The surface this binder covers, on a GCN5-related N-acetyltransferase from Actinomycetes, is made of strands, stretches of helix and the loops between them. It mixes charged side chains, several of them arginines, with aromatic rings and exposed backbone. All structures and effects on binding described here are computed rather than measured.

Target sequence: MEPVELAAGELRLRPWREDDADEVLVVQQDPEIRLWAGGVSSRDEAVALLRRLRGQEGRVSWAVTDTSSGALLGSVSVHSIRPAQGNAQIGYWTVPAARGRAVAARAVDAACRWAFATVPLERVELCHAVENAASGRVAGKAGFTLEGRLRRSYRYGDGVRHDELLWARLADDPAPDLGSRR

Starting binder sequence: SRKEELRELASLFEKAKRSDKFSPSELKQFSELFELAKKAVENNPNGDIYSGFDHEERRELIDLANRARA

This is the structural model for those sequences.
């Protein structure tokens, strides 16, 4: 499914381009990204991945960029789309320099709003390793509700099967408040 | 071995095609990811069948295979 461009405040979610390949390769050598999100190991793999992300069945993927500078800040994907059930999963990564700026939470929220309105989906799931506490904070800020702990449910980049936390957001859940709490 | 893993995936994909548990879209997803695994083995003599996958692709193929196995 080909993505449409989305605006999310200071962020622009755009289709991936093949000329993103060098930057994607560099970013995906980051140890945190390789550990939790996987990544490509060569320029040829990066080019091949970016080509797939423009038309892969059951998935929509965006480059997350800073609207004013055009700088790459991360990635967000709605994947494992199951139209008959109205559900999907969501994954993301953030470049190291953009961490701590709520980039991931804003991108995830924008992708969810699009998915609920356009596909349409009724439910989006997010899984992360228990040890990846930052992803739990992203899920909470993006309006997801914690639903459970999955025991040793997925093998990550360290070769170890980790427990995961399962979060979900429903189409009729209240929109997240990305501002300060009182 | 990697060749045994590919043979298992091929068998699970054939099982999925004969099942009424998979939609046409899910079968297309499975087919695309299986072809990617075949290319990974061809292009990476020392890599596993997921070489060149991102996290979402790997998770999706594992999920589809497990559903077919069940």
């Amino acid at each position: 499914m080909e993505p449409v461009e989305l605006a999310a405040g200071e962020l622009r979610l755009r289709p991936w381009r093949e000329d993103d390949a060098d930057e994607v390769l560099v970013v995906q050598q980051d140890p945190e990204i390789r550990l939790w999100a996987g990544g490509v190991s060569s320029r040829d793999e990066a080019v091949a991945l970016l080509r797939r992300l423009r038309g892969q069945e059951g998935r929509v993927s965006w480059a997350v960029t800073d609207t004013s500078s055009g700088a790459l800040l991360g990635s967000v994907s709605v994947h494992s789309i199951r139209p008959a059930q109205g559900n999907a999963q969501i994954g993301y990564w953030t470049v190291p320099a953009a961490r701590g700026r709520a980039v991931a939470a804003r991108a995830v929220d924008a992708a969810c709003r699009w998915a609920f309105a356009t596909v349409p989906l009724e439910r989006v799931e997010l899984c992360h390793a228990v040890e990846n506490a930052a992803s739990g904070r992203v899920a909470g800020k993006a309006g997801f509700t914690l639903e459970g702990r999955l025991r040793r449910s997925y093998r990550y980049g360290d070769g170890v099967r980790h427990d995961e936390l399962l979060w979900a957001r429903l189409a009729d859940d209240p929109a997240p408040d990305l501002g300060s709490r009182r | 071995s990697r060749k045994e893993e590919l043979r298992e995936l091929a068998s699970l994909f054939e099982k999925a095609k004969r099942s009424d548990k998979f939609s046409p879209s899910e079968l297309k997803q499975f087919s695309e990811l299986f072809e990617l695994a075949k290319k990974a083995v061809e292009n990476n003599p020392n890599g596993d069948i997921y070489s060149g996958f991102d996290h979402e692709e790997r998770r999706e193929l594992i999920d589809l295979a497990n559903r077919a196995r069940a």

The 70-residue binder meets the target through helix 2, helix 3 and the loop joining them. Each trial makes replacements in the incumbent, the best design so far, and is compared with it. Both chains have an E57 and an R59, so watch which chain is meant.

## Trial 1

The H55Q+R58T change seems to do nothing for predicted binding. In binder helix 3, H55 lies against target A37, Y154 and Y156. Glutamine keeps the Y154 contact and hydrogen-bonds to the target's W36 backbone, while binder T58 settles against Y154. These gains may just offset the lost packing. The starting design stays.

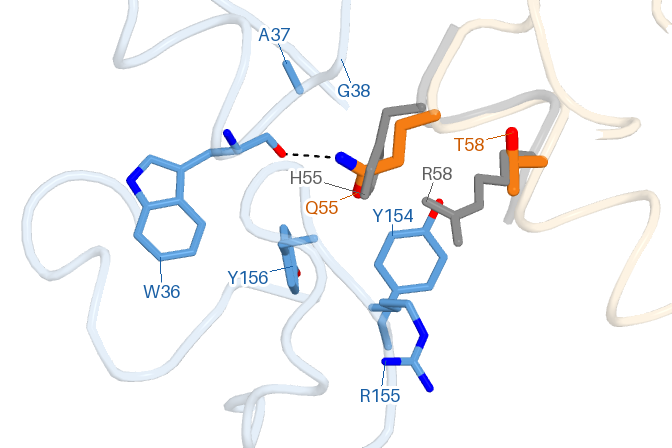
H55Q+R58T near target W36, A37, Y154 and Y156, with old side chains gray, new ones orange and target residues blue. Throughout, dashed lines are the polar contacts of just the one model drawn; only those that persist from model to model count as bonds in the text.

## Trial 2

With E57R+R59Q, predicted binding comes out far weaker than for the incumbent. No reliable placement emerges, so only the old contacts can guide us. In helix 3, binder E57 forms a salt bridge with target R52, and binder R59 with target E164. Reversing one charge and removing the other probably costs both pairings.

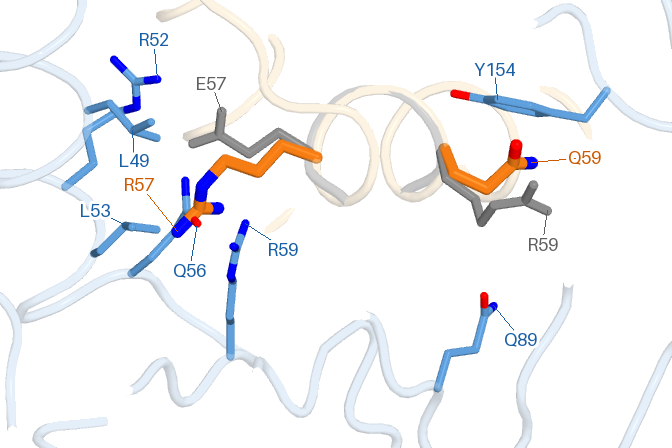
E57R+R59Q laid onto the earlier design's pose, near target R52, Q56, R59 and Y154.

## Trial 3

Here is the call for E26R+E57F: predicted binding is sharply down. Binder E26, in helix 2, gives up its salt bridge to target R82. Binder F57 packs against target L49, R52, L53 and R59, but a ring cannot supply glutamate's charge or hydrogen bonds. The added packing apparently fails to repay the lost charge pairs.

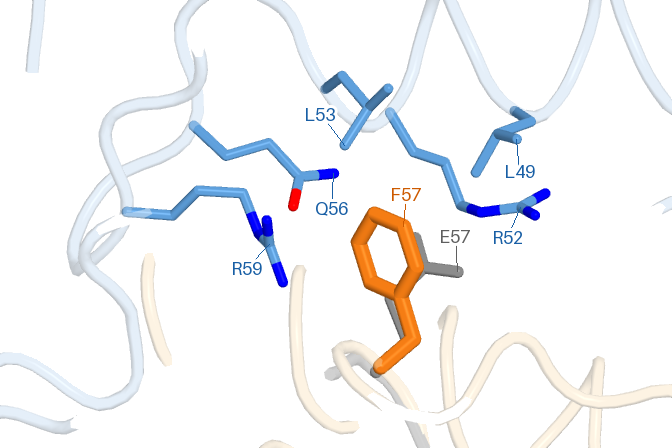
E57F among target L49, R52, L53, Q56 and R59.

## Trial 4

Modelling K28M+E32F+E60L+I62L against the target places it far below the incumbent. The binder loses K28's salt bridge to target E57, E32's hydrogen bond to that residue's backbone, and E60's salt bridge to target R82. In return, binder F32 rests on target R52 and binder L62 on target Y154. Trading polar partners for hydrophobic contact looks costly here, though no single replacement can be blamed.

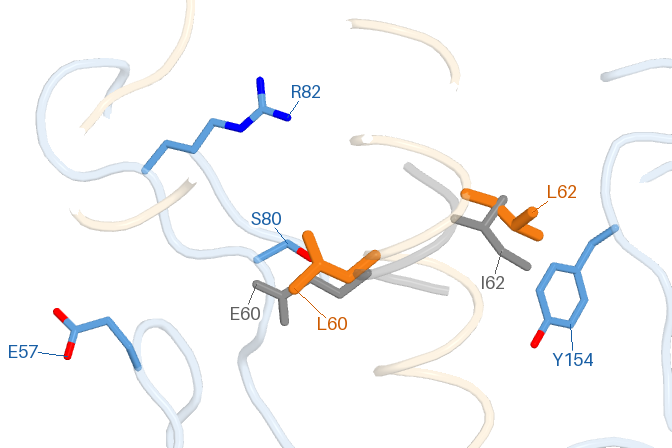
E60L+I62L near target E57, S80, R82 and Y154.

## Trial 5

Once the S51K+H55Q+E56F+R67Y variant is considered, binding is expected to increase relative to the incumbent. In the binder's loop, K51 reaches where serine scarcely could, forming a salt bridge with target E45 and a hydrogen bond with S41. Binder Q55 hydrogen-bonds to target Y154. Binder F56 surrenders glutamate's salt bridge to target R59 but extends its packing from R59, H79 and G91 to A37 and Y92. Binder Y67 makes no lasting contact, yet removes a positive charge near target R82.

H55Q brought no net gain alongside R58T, so the other replacements may matter more, but none is isolated. All four carry forward into the new incumbent.

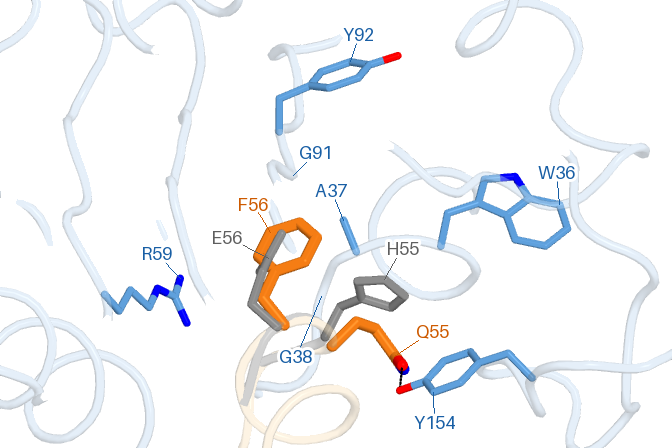
H55Q+E56F near target W36, A37, R59, G91, Y92 and Y154.

## Trial 6

It would seem that L33F+L36M+F56W+E60K leaves predicted affinity about where it was. Binder W56 keeps phenylalanine's contacts and also reaches target W93, suggesting room for a larger ring. Binder F33 leans on target Q56, while binder M36 and K60 preserve the packing on target R52 and S80, respectively. The extra contact brings no evident benefit, and the incumbent stands.

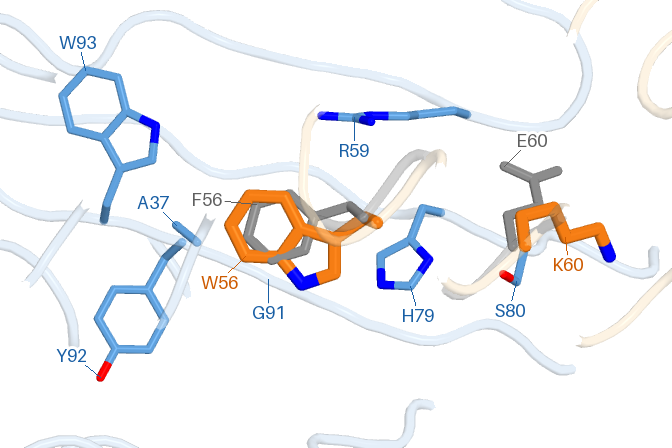
F56W+E60K near target R59, H79, S80, Y92 and W93.

## Trial 7

The E57D+E60Y change seems to hurt predicted binding badly. Binder D57 still pairs with target R52 and adds a salt bridge to target R59, but the shorter side chain no longer packs on target Q56. Binder Y60 lies against target G58 and S80, and binder K28 loses its salt bridge to target E57. Either aspartate's short reach or tyrosine's bulk could be disturbing the fit.

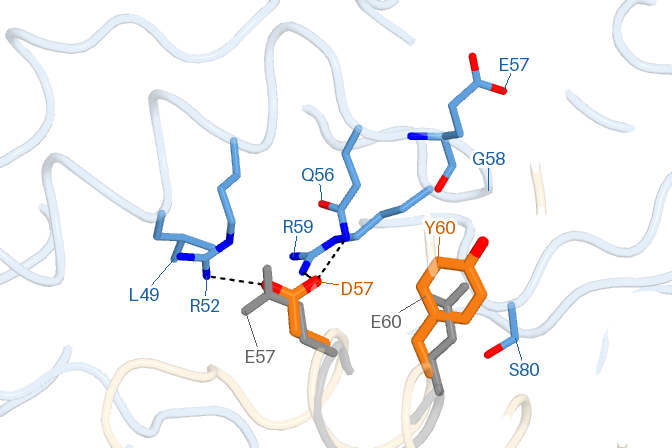
E57D+E60Y near target R52, Q56, G58, R59 and S80.

## Trial 8

With E32P+F56R, predicted binding comes out much weaker than for the incumbent. Proline at binder position 32 loses the hydrogen bond to the target's E57 backbone and may distort helix 2. Binder R56 lacks the ring's contacts with target A37 and Y92, and brings positive charge beside target R59. Either could account for the drop.

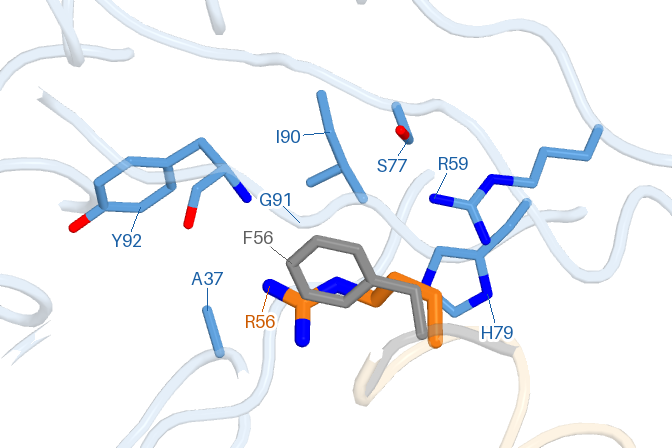
F56R near target A37, R59, H79, G91 and Y92.

## Trial 9

Here is the call for Q29W+E57M+R59K+I62T: predicted binding is far down. The variant has no dependable modelled position on the target. In the incumbent, binder Q29 hydrogen-bonds to target R82 and the I81 backbone, binder E57 pairs with target R52, and binder R59 engages target Y154, Y156 and E164. Disturbing these polar contacts together plausibly matters more than changing binder I62, which only grazes the target.

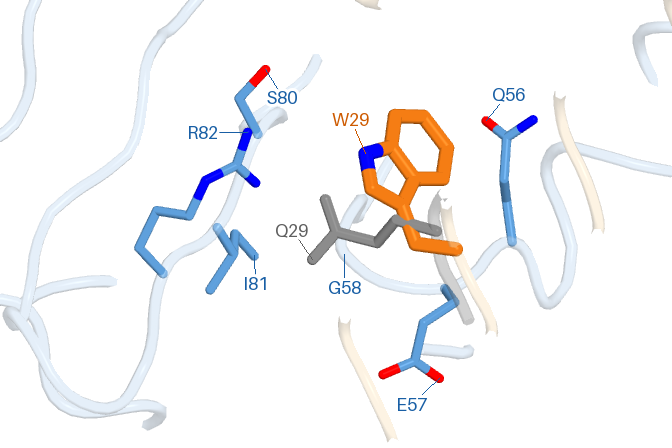
Q29W laid onto the earlier design's pose, near target E57, G58, I81 and R82.

## Trial 10

Modelling E26M+E32S+E57Q+L64F puts it far below the incumbent. Binder Q57 still hydrogen-bonds to target R52 and Q56, and binder M26 and F64 both touch target R82, but the salt bridges from positions 26 and 57 are gone. Binder S32 also drops the bond to the target's E57 backbone. Glutamine is close to glutamate in shape, so the result hints that charge itself matters.

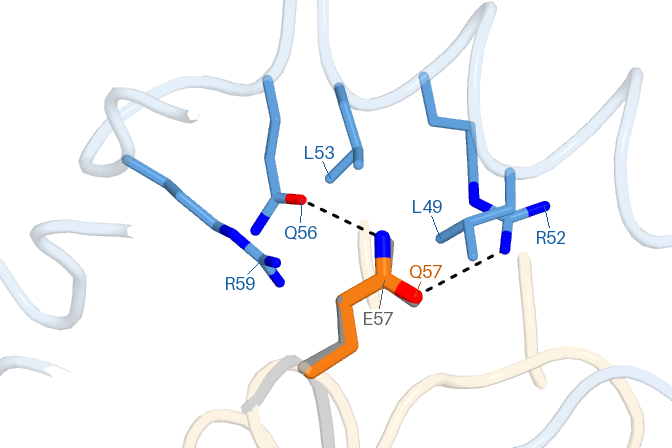
E57Q among target L49, R52, L53, Q56 and R59.

## Trial 11

Once the E26L+L64Y variant is considered, binding is expected to fall steeply relative to the incumbent. Binder E26 and L64 both contact target R82, and neither replacement keeps that contact. Binder Q29 loses its hydrogen bond to R82 as well. With binder E57 unchanged, this suggests that the hold on target R82 matters in its own right.

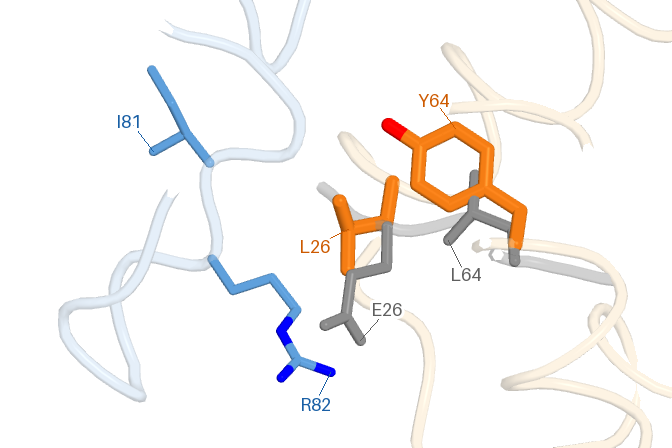
E26L+L64Y near target I81 and R82.

## Trial 12

It would seem that F53M+E60T leaves predicted affinity higher. Binder E60 packs on target S80 in the incumbent, and threonine keeps that packing while adding a hydrogen bond. A short hydroxyl-bearing side chain plausibly suits the neighbouring serine. Loop residue M53 of the binder only skims the target, as phenylalanine did, but binder Q55 shifts its backbone hydrogen bond from target A37 to G38, so the loop may contribute too. Both replacements join the incumbent.

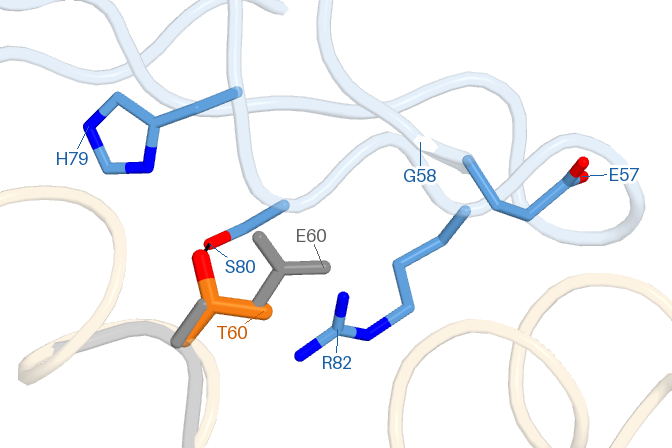
E60T near target G58, H79, S80 and R82.

## Trial 13

The D54Y+E57D change seems to weaken predicted binding greatly, and no trustworthy complex emerges. In the incumbent, binder D54 sits in the loop, touching target L49 and pairing with target R59. Tyrosine removes that charge and adds bulk, while the shortened acid at binder position 57 may compound the loss.

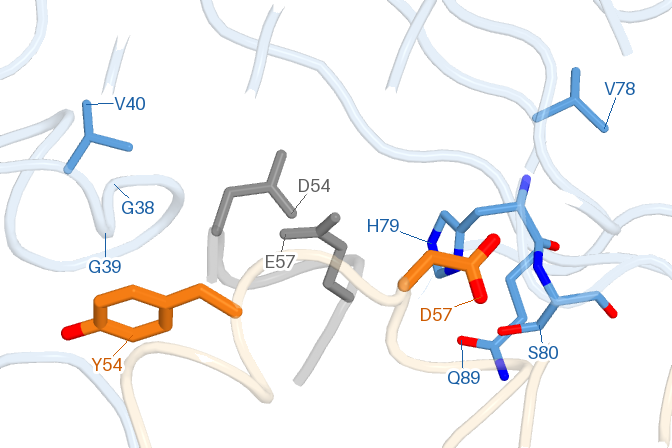
D54Y+E57D laid onto the earlier design's pose, with target G38, G39, V40, H79 and S80 drawn.

## Trial 14

With Q29M+L64R, predicted binding comes out weaker than for the incumbent. Binder M29 packs on target Q56 and E57 but cannot keep glutamine's hydrogen bond to the target's I81 backbone. Binder R64 takes over that bond, at the price of a positive charge near target R82. Binder S25 and E32 also lose their hydrogen bonds to target E57, which may loosen helix 2.

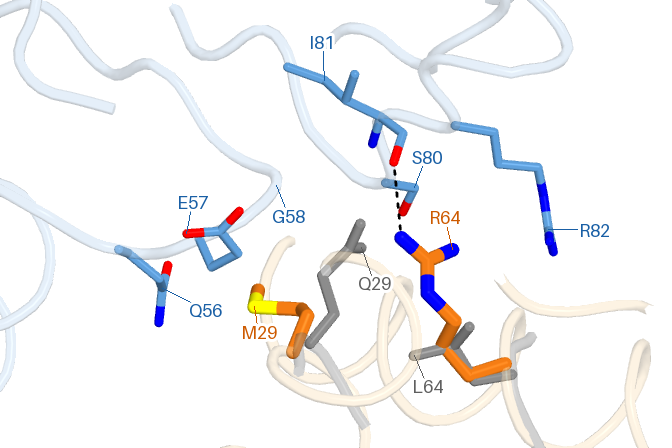
Q29M+L64R near target Q56, E57, I81 and R82.

## Trial 15

Here is the call for E26R+Q29D+E32H+K51R: predicted binding is heavily down. The binder's placement is too uncertain to read new contacts. K51R conserves the charge facing target E45, so suspicion falls on binder helix 2, where the partners of target R82, I81 and E57 all change, and position 26 turns positive opposite an arginine.

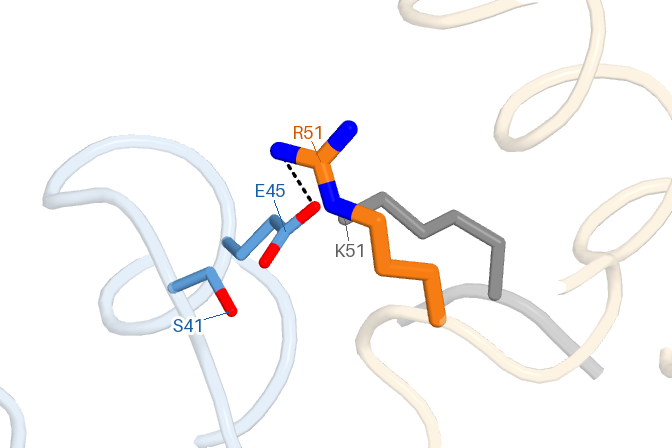
K51R with target S41 and E45.

## Trial 16

Modelling E32Q+T60S places it level with the incumbent. Binder Q32 keeps the hydrogen bond to the target's E57 backbone, an interaction that needs no charge. Binder S60 hydrogen-bonds to target S80 and H79, though without threonine's packing. Both replacements preserve the polar role, which probably explains the tie. Neither is carried forward.

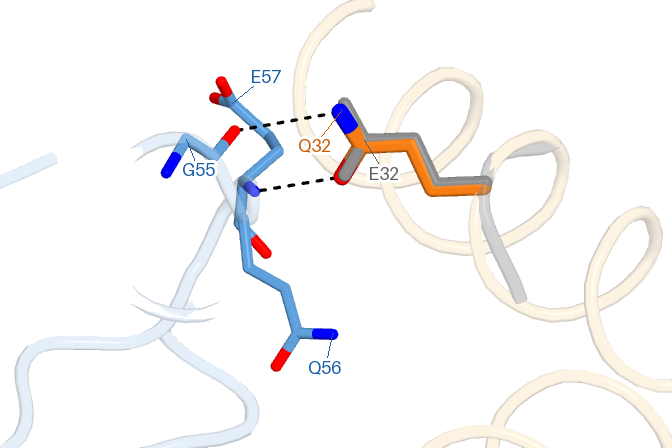
E32Q near target G55, Q56 and E57.

## Trial 17

Once the Q29R+G52K variant is considered, binding is expected to drop far below the incumbent's. No convincing arrangement is predicted. Binder G52 hydrogen-bonds through its backbone to target R52, and lysine may restrict the loop while adding like charge. Arginine at binder position 29 could similarly be unwelcome near target R82.

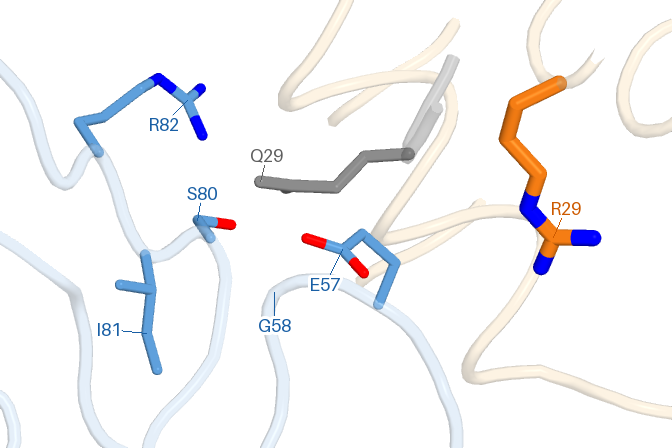
Q29R laid onto the earlier design's pose, near target E57, G58, I81 and R82.

## Trial 18

It would seem that E32A+M53F+Q55H+F56E leaves predicted affinity lower. Binder positions 53, 55 and 56 revert to their starting residues. Binder E56 regains the salt bridge to target R59 but loses contact with Y92, and binder H55 packs on target Y154 without hydrogen-bonding to it. Binder F53 remains marginal. This fits a preference for Q55 and F56, although binder A32 also loses the bond to the target's E57 backbone.

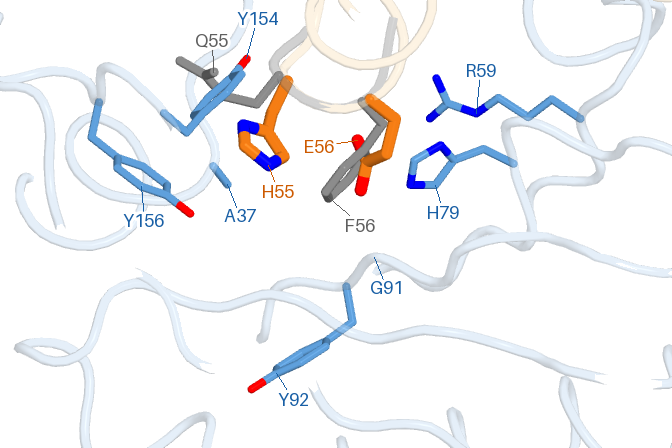
Q55H+F56E near target A37, R59, H79, Y92 and Y154.

## What the target wants

The best design overall comes from trial 12. It carries S51K+F53M+H55Q+E56F+E60T+R67Y and is predicted to bind better than the start, with a confidently modelled interface.

Final binder sequence: SRKEELRELASLFEKAKRSDKFSPSELKQFSELFELAKKAVENNPNGDIYKGMDQFERRTLIDLANYARA

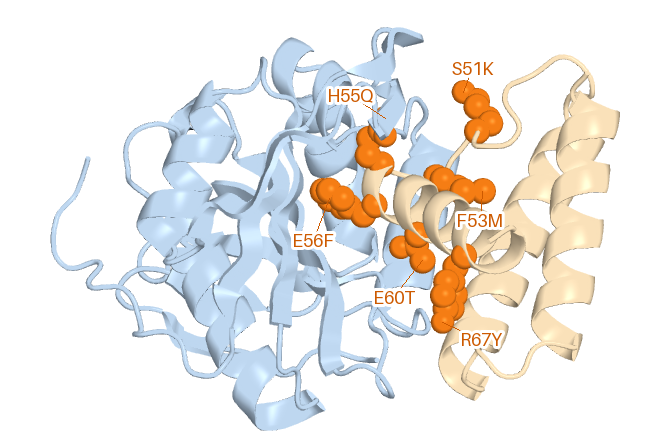
The whole final complex, with the target pale blue, the binder pale orange and side chains that differ from the start as orange spheres.

Because replacements always come in groups, these preferences are inferences. Above all, the predictions favor acids facing the target's arginines: binder E26 opposite R82, D54 opposite R59 and E57 opposite R52. Every variant that changes one of these fares far worse, even with aspartate or glutamine at 57. The favored designs also pair binder K28, K51 and R59 with target E57, E45 and E164, respectively.

At binder position 56, the predictions favor an aromatic ring against target R59, H79, G91 and Y92, with phenylalanine sufficient and tryptophan tolerated. Around it they favor hydrogen bonding from the binder: glutamine at 55 for target Y154, threonine or serine at 60 for target S80, glutamine at 29 for the target's I81 backbone, and glutamate or glutamine at 32 for its E57 backbone. Glycine looks worth keeping at binder position 52.

The predictions argue against adding positive charge near the target's arginines, although K60 is tolerated, and against proline in binder helix 2. They also discourage most trades of a polar contact for hydrophobic bulk, with position 56 the apparent exception.